A phenylalanine stands out from one strand of the target, a peptidase C1A papain C-terminal domain-containing protein from Autobranchia, and several side chains of a 64-residue helical minibinder gather around its ring.

Target sequence: MHDCCAKTPIASNHIFQCVLDIGGLCSTGDYPRSTSVCKNSTCQAVATVNGGKQVPTGDETAMKAAVYTTPVFALVDASHPSFQLYRAGTYIEPRCSSSMLDHALQVVGYGSASGVDYWICKNSWGVNWGMQGYIYIARNKGNMCGIASFTLYHV

Starting binder: DDDSESEEYKLIFMEMFLVAAKIYLKRLKKAMENGGDSKEIRKLYKKFKKFSDEFRELKEELEQ

Structure prediction before any mutation:
């Protein structure tokens, strides 16, 4: 096994600095352990996708333009029980954070129904969750759950 | 349909998880340096660990 972060000490707390310095390269291990072995091929693959674009933070208008052309990957706050128990309809959670994000979704579209704007999002919890694996998250409602806070797409 | 298991999607998610882990690591280091509240430090560590673990899991899948 080889150290992907060349010359970075594996057994020190500087492992976390290697993650920061990679700029999208390979993570070298868990905080607070020294299991920092990573392979060059994995680091190269991560670096290859690191050329993606992001919408400006909270800019749901720019996000709509991006989603029109391609799926946009987004981090959200999915920490509330209402998210796990989601069944159907437009998800609105007043306690959602726009900055403490813990879950990734693929935003594949958008729409409006009865005056309510929404994002069409694919979740990763299988087809038995939500609407056959999908969730509608409120759109243009104050960056609901941080849907536009941290995004990634490629064109 | 290659749901979320395609190699391309795994690479994109890996990038997102790595950058997220980096953000929470930076916040965690700052909180620890400032003698921060132990509850905040534990919360930040859990976020960092979650994204770091998700990155590692996808990395291991790609190495198979």
């Amino acid at each position: 096994m080889h150290d992907c972060c060349a010359k970075t000490p594996i057994a020190s707390n500087h492992i976390f600095q290697c993650v920061l310095d990679i700029g999208g390269l390979c993570s070298t291990g868990d905080y607070p352990r020294s299991t920092s072995v990573c392979k060059n091929s994995t680091c190269q693959a991560v670096a290859t996708v690191n050329g993606g674009k992001q919408v400006p933070t909270g800019d749901e208008t720019a996000m709509k333009a991006a989603v029109y052309t391609t799926p946009v990957f987004a981090l959200v706050d999915a920490s509330h029980p209402s998210f796990q128990l989601y069944r159907a309809g437009t998800y609105i959670e007043p306690r959602c954070s726009s900055s403490m994000l813990d879950h990734a979704l693929q935003v594949v579209g958008y729409g409006s129904a009865s005056g309510v704007d929404y994002w069409i999002c694919k979740n990763s919890w299988g087809v038995n969750w939500g609407m056959q694996g999908y969730i509608y998250i409120a759109r243009n409602k104050g960056n609901m759950c941080g849907i536009a806070s941290f995004t990634l797409y490629h064109v | 349909d290659d749901d979320s298991e395609s190699e391309e999607y795994k690479l994109i998610f890996m990038e997102m998880f790595l950058v997220a882990a980096k953000i929470y690591l930076k916040r965690l280091k700052k909180a620890m340096e400032n003698g921060g509240d132990s509850k905040e430090i534990r919360k930040l560590y859990k976020k960092f660990k979650k994204f770091s673990d998700e990155f590692r899991e996808l990395k291991e899948e790609l190495e198979q």

That ring is the target's Phe73, which forms a nonpolar surface with Leu75, Ala104, Phe150 and Leu152. The binder's first helix lies along this surface, while its second meets the target's Met100, Leu101 and Asp102. Both also reach the target's Phe16. Every structure and effect described here comes from computation, and none has been confirmed by experiment. Each step edits the running best, initially the starting binder, and is compared with it.

## Step 1: Met16Phe and Leu18Tyr

Two first-helix residues become aromatic through Met16Phe and Leu18Tyr. Met16 lies among the target's Phe73, Ala74, Leu75, Phe150 and Leu152, and Leu18 against its Gly24, Leu25 and Cys26. Predicted binding is reduced, and the starting binder stays. The variant cannot be placed reliably, so its contacts are unknown and neither edit can be singled out.

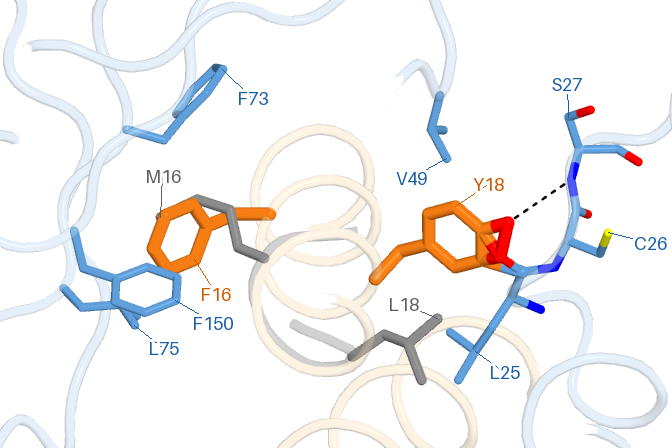
Met16Phe and Leu18Tyr, with old side chains in gray, new ones in orange, and target residues including Leu25, Phe73 and Phe150 in blue. Dashes in these pictures mark polar contacts in a single prediction; the text counts only contacts that most of the models share.

## Step 2: Leu18Tyr and Lys47Arg

Leu18Tyr is now paired with Lys47Arg, at a second-helix lysine that touches the target's Met100 and Asp102. The pair scores far above the starting binder and is carried forward.

In a shifted pose, Tyr18 meets the target's Leu25, Cys26 and Val46 and hydrogen-bonds to the Cys26 backbone. Arg47 keeps the lysine's partners and adds a salt bridge to Asp102. Both side chains combine packing with a polar link, which probably helps, though their shares cannot be separated.

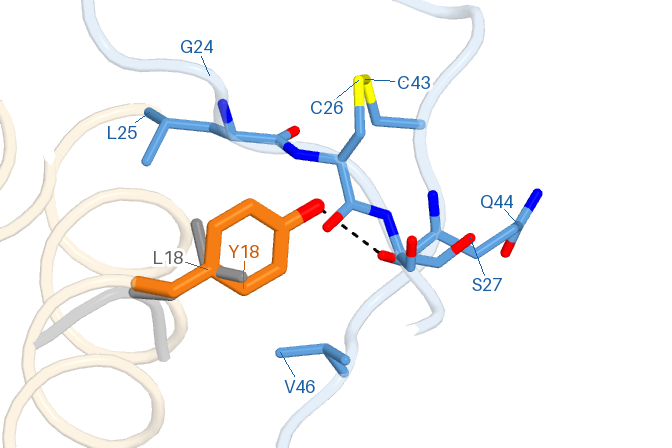
Leu18Tyr near target Leu25, Cys26 and Val46, with the old binder laid onto the new pose.

## Step 3: Tyr24Asn and Phe55Tyr

Tyr24Asn shortens a first-helix residue that hydrogen-bonds to the target backbone at Ser99 and Leu101. Phe55Tyr adds a hydroxyl to a second-helix ring resting on the target's Gly23, Gly24 and Leu25. Predicted binding is greatly reduced, and both are dropped. No dependable pose emerges. Asparagine may be too short to reach that backbone, but either edit could be responsible.

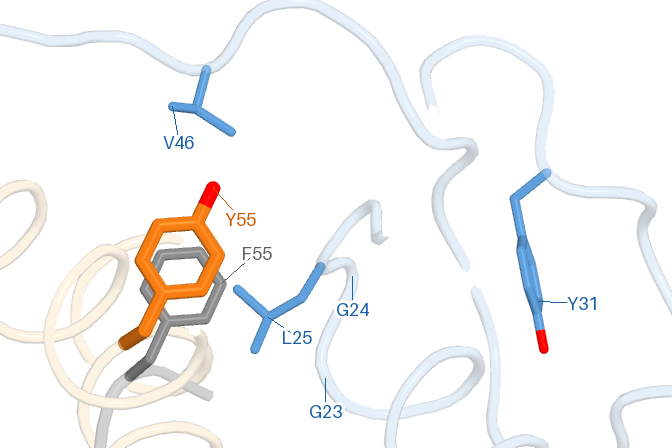
Phe55Tyr beside target Gly23, Gly24 and Leu25.

## Step 4: Asp1Asn and Met16Phe

Asp1Asn alters the binder's first residue, which has no lasting target contact, and Met16Phe replaces the methionine on the Phe73 surface. The variant scores far below the running best and is set aside.

Asn1 remains free. The new ring adds the target's Ala104 and Thr151 to the methionine's partners, but binder Tyr9, Phe13 and Phe51 each lose some packing. In these surroundings, the rigid ring may unsettle its neighbours.

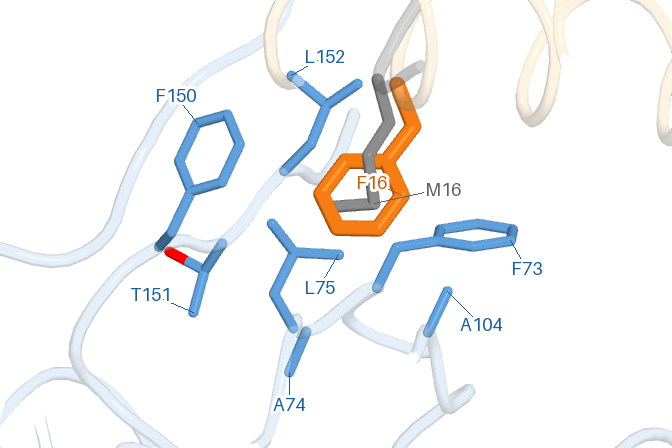
Met16Phe among target Phe73, Leu75, Ala104, Phe150 and Leu152.

## Step 5: Ala21Val

Ala21Val enlarges a first-helix alanine that only grazes the target's Leu25. This improves predicted binding, and the edit is kept. Valine now sits against that leucine, although binder Tyr9 loses its hydrogen bond to the target's Gln106. The added methyl groups probably fill a small nonpolar gap.

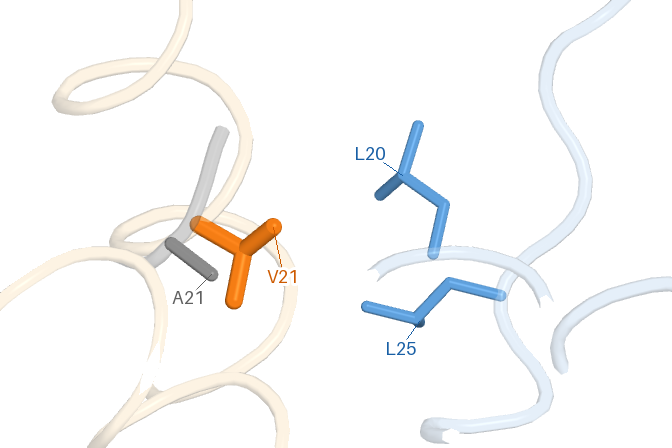
Ala21Val beside target Leu20 and Leu25.

## Step 6: Tyr9Glu and Met14Leu

On the first helix, Tyr9Glu replaces a ring touching the target's Phe73 and Gln106, while Met14Leu changes a residue with no regular target partner. The result scores above the running best and takes its place.

Glu9 still touches Phe73, Leu14 stays off the target, and binder Phe13 gains contact with Gln106. These modest differences do not clearly explain the gain.

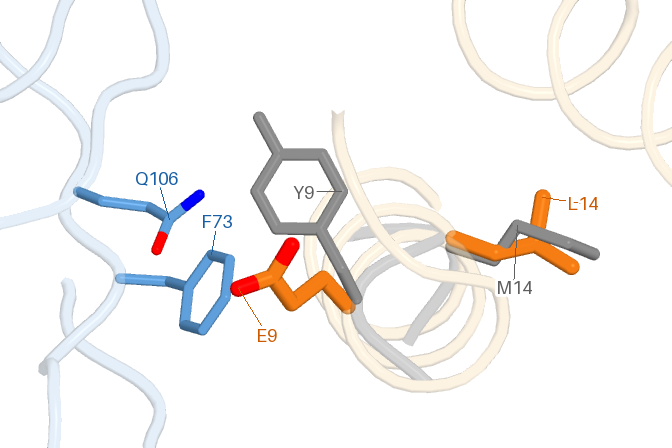
Tyr9Glu and Met14Leu, with target Phe73 and Gln106.

## Step 7: Leu25Val

Leu25Val trims a leucine of the binder's first helix that leans on the target's Phe16. Predicted binding is essentially unchanged, so leucine stays. The valine touches the target's Phe16 and Val19, while binder Phe13, Tyr24 and Phe48 each give up an interaction. Gains and losses may roughly cancel.

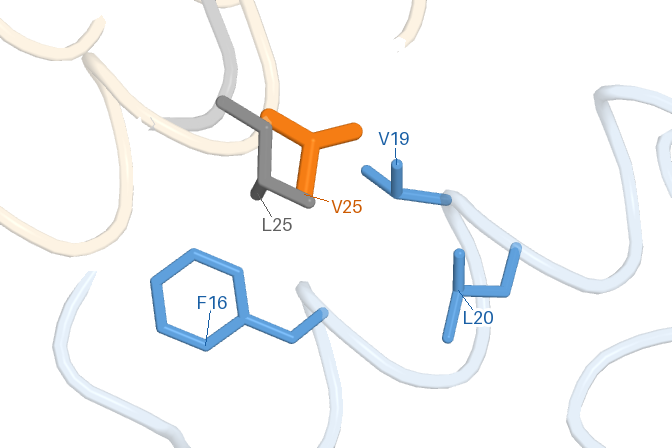
Binder Leu25Val near target Phe16, Val19 and Leu20.

## Step 8: Met16Phe

Met16Phe is made alone, on a methionine now touching the target's Phe73, Ala74, Leu75 and Leu152. It scores far below the running best and is not kept.

The ring additionally reaches the target's Ala104, Phe150 and Thr151, but binder Glu9, Ile12 and Phe13 lose contact with Phe73, Leu152 and Ala104, respectively. Flexible methionine seems to suit this version of the helix better, even though phenylalanine touches more of the target.

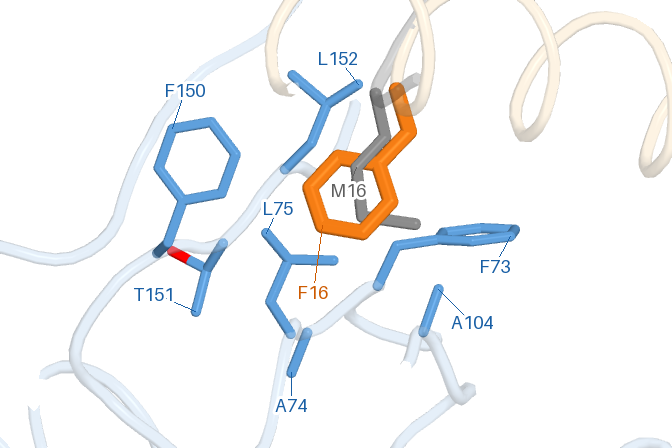
Met16Phe with target Phe73, Ala104, Phe150, Thr151 and Leu152.

## Step 9: Glu15Phe, Phe51Ile and Ser52Tyr

Glu15Phe changes a first-helix residue lying on the target's Val49 and Leu152. On the second helix, Phe51Ile removes a ring from the target's Leu75, Leu101 and Asp102, and Ser52Tyr enlarges a residue that skims its Val19 and Leu25. Together they reduce predicted binding and are discarded.

The pose moves, and Phe15 adds the target's Ala45 and Val46. Ile51 retains only Asp102, Tyr52 merely brushes the target's Ile10, and binder Tyr18 and Val21 leave the target's Leu25. The lost nonpolar packing plausibly outweighs the new.

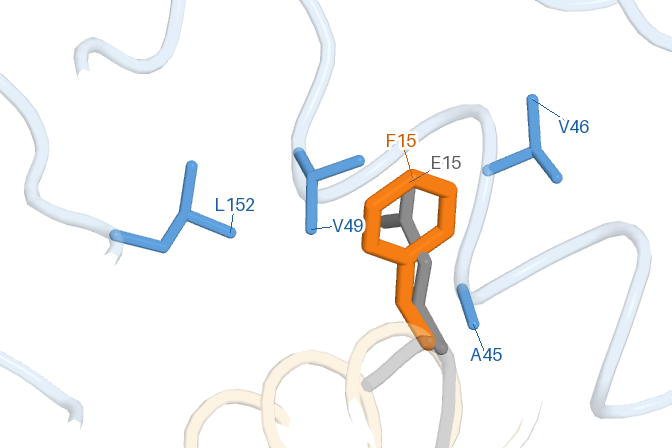
Glu15Phe near target Ala45, Val46, Val49 and Leu152, with the old binder laid onto the new pose.

## Step 10: Glu9Gln, Tyr24Leu and Phe55Gly

Glu9Gln neutralizes a residue on the target's Phe73, Tyr24Leu replaces the tyrosine bonded to its Ser99 and Leu101, and Phe55Gly removes the ring on its Leu25. Predicted binding is sharply reduced, leaving the running best in place. The variant's position is uncertain. Leucine's side chain cannot hydrogen-bond and glycine tends to loosen helices, so either might contribute.

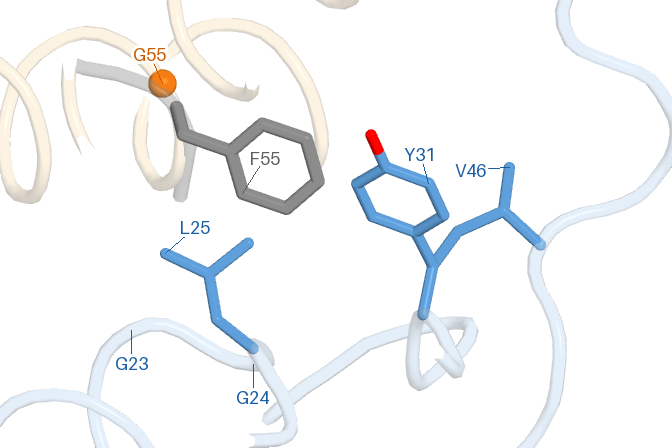
Phe55Gly near target Gly23, Gly24 and Leu25, with the variant laid onto the earlier pose.

## Step 11: Met16Phe, Val19Leu and Met32Ile

Met16Phe, on the Phe73 surface, is combined with Val19Leu and Met32Ile in the same helix. Binder Val19 touches the target's Phe150, and Met32 its Ala11 and Phe16. The combination scores above the running best, and all three edits are carried forward.

Leu19 spans the target's Ala47, Phe150 and Leu152, Ile32 has no lasting contact, and binder Phe51 gains the target's His103. The new ring has the same partners as in step 8, and the same neighbouring contacts are lost, so those losses alone cannot explain the earlier result. Leucine, one turn away, may complete the packing around the ring, though Met32Ile could also matter.

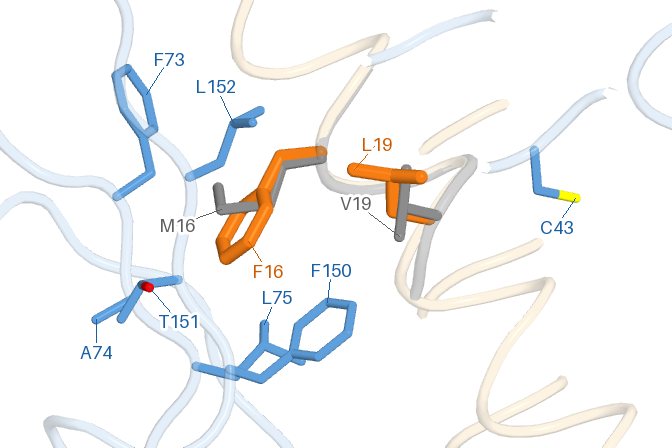
Met16Phe and Val19Leu near target Phe73, Phe150 and Leu152, with the old binder laid onto the new pose.

## Step 12: Tyr18Leu, Lys22Ile and Phe51Leu

Tyr18Leu removes a ring now on the target's Val19 and Val46, and Phe51Leu removes one on its Leu75, Leu101, Asp102 and His103. Lys22Ile changes a first-helix residue without a stable partner. The design scores far below the running best and is dropped. With no trustworthy pose, the loss of aromatic surface is only a possible cause.

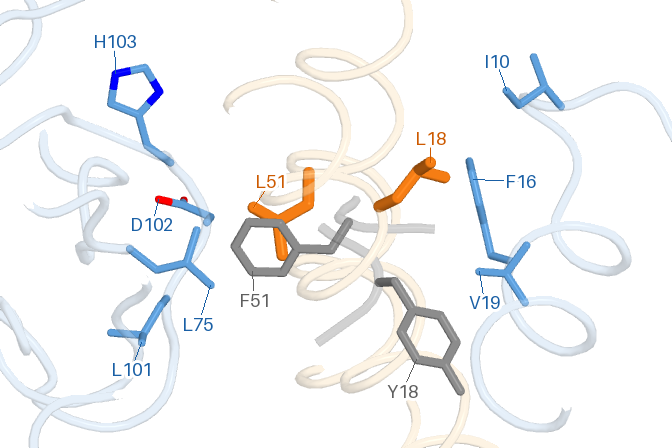
Tyr18Leu and Phe51Leu, with target Val19, Leu75, Leu101, Asp102 and His103.

## Step 13: Leu19Phe and Tyr24Asn

Leu19Phe enlarges the leucine on the target's Ala47, Phe150 and Leu152, while Tyr24Asn replaces the tyrosine bonded to its Ser99 and Leu101. A large reduction in predicted binding follows, and neither is kept. The binder cannot be positioned with confidence. Steps 3 and 10 also remove Tyr24, which points to that loss, although crowding at position 19 is possible too.

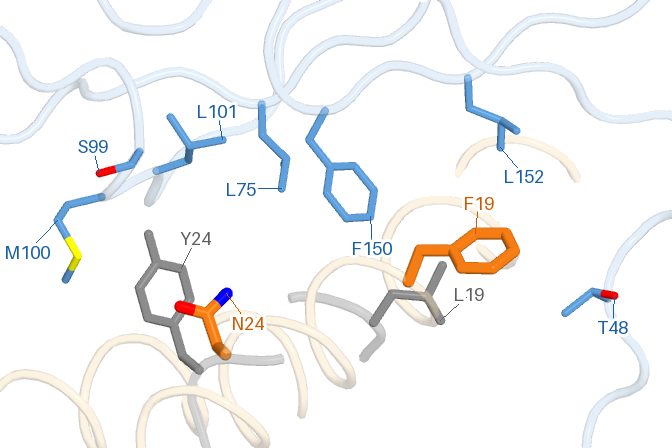
Leu19Phe and Tyr24Asn, with target Ser99, Leu101, Phe150 and Leu152.

## Step 14: Phe13Met and Leu62Phe

Phe13Met replaces a first-helix ring on the target's Phe73 and Gln106, and Leu62Phe alters an unengaged residue late in the second helix. The variant scores about level with the running best, which stays. In a shifted pose, Met13 retains only Phe73 and Phe62 finds no partner. A flexible nonpolar chain may be enough at position 13.

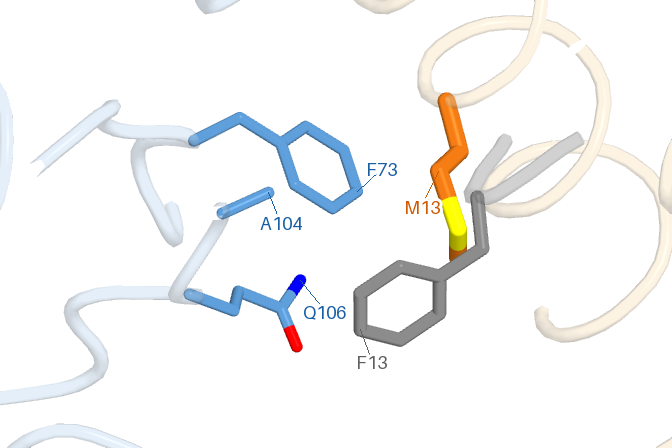
Phe13Met beside target Phe73, Ala104 and Gln106.

## Step 15: Arg47Leu, Phe55Ile and Leu62Ser

Arg47Leu, Phe55Ile and Leu62Ser all fall on the second helix. Arg47 touches the target's Met100 and Asp102, Phe55 now touches its Val19 and Leu20, and Leu62 is free. Predicted binding is nearly unchanged, and the edits are not adopted.

As the pose shifts, Leu47 keeps the arginine's partners, Ile55 meets the target's Thr42, and Ser62 stays free. By this stage, packing at position 47 may matter more than charge.

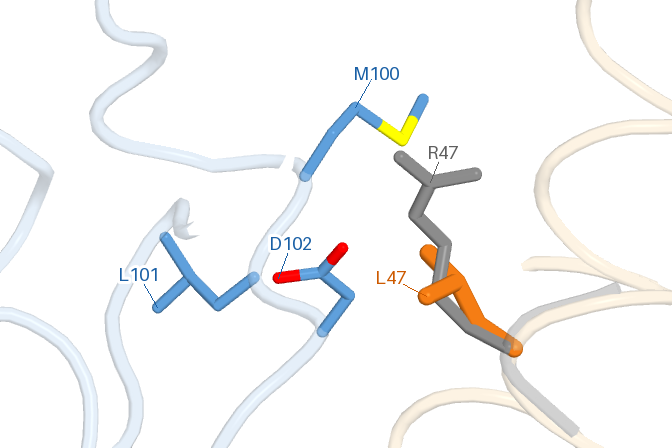
Arg47Leu near target Met100, Leu101 and Asp102, with the old binder laid onto the new pose.

## Step 16: Lys43Trp

Lys43Trp puts a large ring where a second-helix lysine touches the target's Met100. It scores below the running best and is discarded. Tryptophan also touches Met100, but the pose shifts, binder Leu44 and Arg47 leave that methionine, and Tyr24 loses its bond to the target's Ser99. The bulky ring probably displaces useful neighbours.

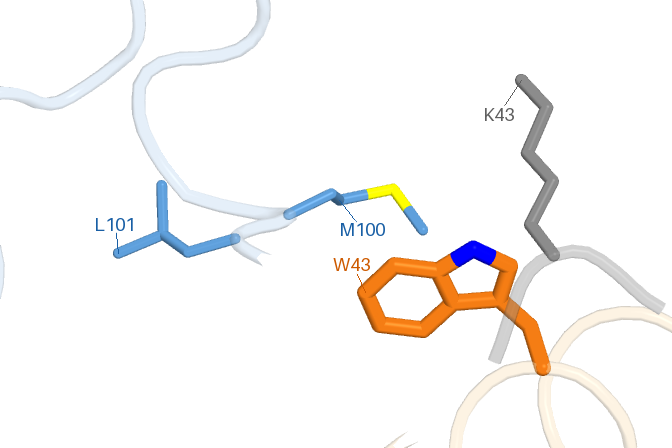
Lys43Trp beside target Met100 and Leu101.

## Step 17: Asp1Met, Leu28Ala and Lys43Glu

Asp1Met and Leu28Ala change residues with no persistent target contact, at the binder's tip and on its first helix. Lys43Glu reverses the charge beside the target's Met100. Predicted binding is improved, and all three are kept.

The pose shifts so that Ala28 meets the target's Phe16, while Glu43 only grazes Met100 and Met1 stays free. Binder Asp2 and Ser4 gain hydrogen bonds to the target's Gly126 backbone and Lys122, respectively. The small alanine may allow a closer approach, but no edit is isolated.

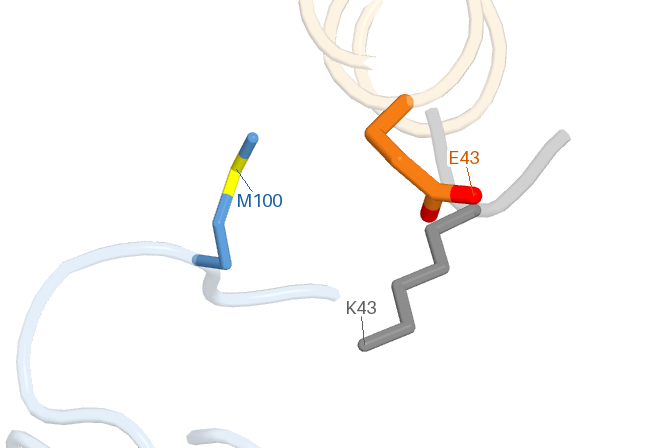
Lys43Glu beside target Met100.

## The resulting design

The design from step 17 is the best overall and scores far above the start, with a confidently predicted interface. It carries Asp1Met, Tyr9Glu, Met14Leu, Met16Phe, Leu18Tyr, Val19Leu, Ala21Val, Leu28Ala, Met32Ile, Lys43Glu and Lys47Arg.

Final binder: MDDSESEEEKLIFLEFFYLAVKIYLKRAKKAIENGGDSKEIRELYKRFKKFSDEFRELKEELEQ

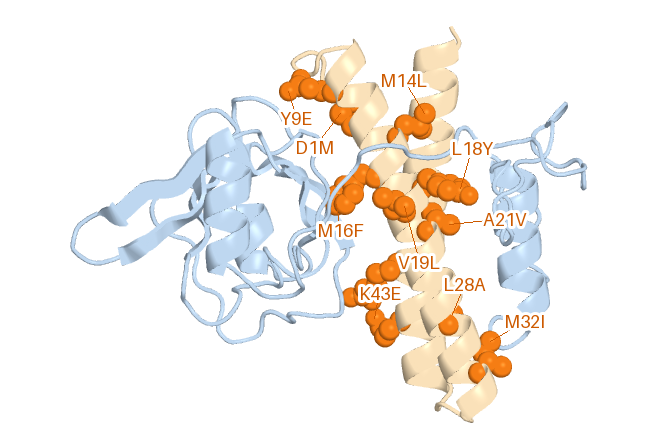
The whole final complex, with the target in pale blue, the binder in pale orange, and side chains that differ from the start as orange spheres.

The predictions favor a nonpolar first-helix face, with binder Ile12, Phe13, Phe16, Leu19 and Ile23 covering the surface around the target's Phe73, Phe150 and Leu152. Phenylalanine at position 16 is favored only in the company of Leu19 and Ile32, and methionine fares better otherwise. Beside the target's Leu25, valine is preferred to alanine at position 21, and the best designs have tyrosine at 18.

Along the target's stretch from Ser99 to His103, the favored designs keep a hydrogen-bonding tyrosine at position 24 and an aromatic ring at 51, although that evidence comes from combined edits. Positions 13 and 47 appear more tolerant, accepting methionine and leucine, respectively. The predictions argue against tryptophan at 43, against combinations that remove Tyr24 or Phe51, and against enlarging a side chain without regard to its neighbours.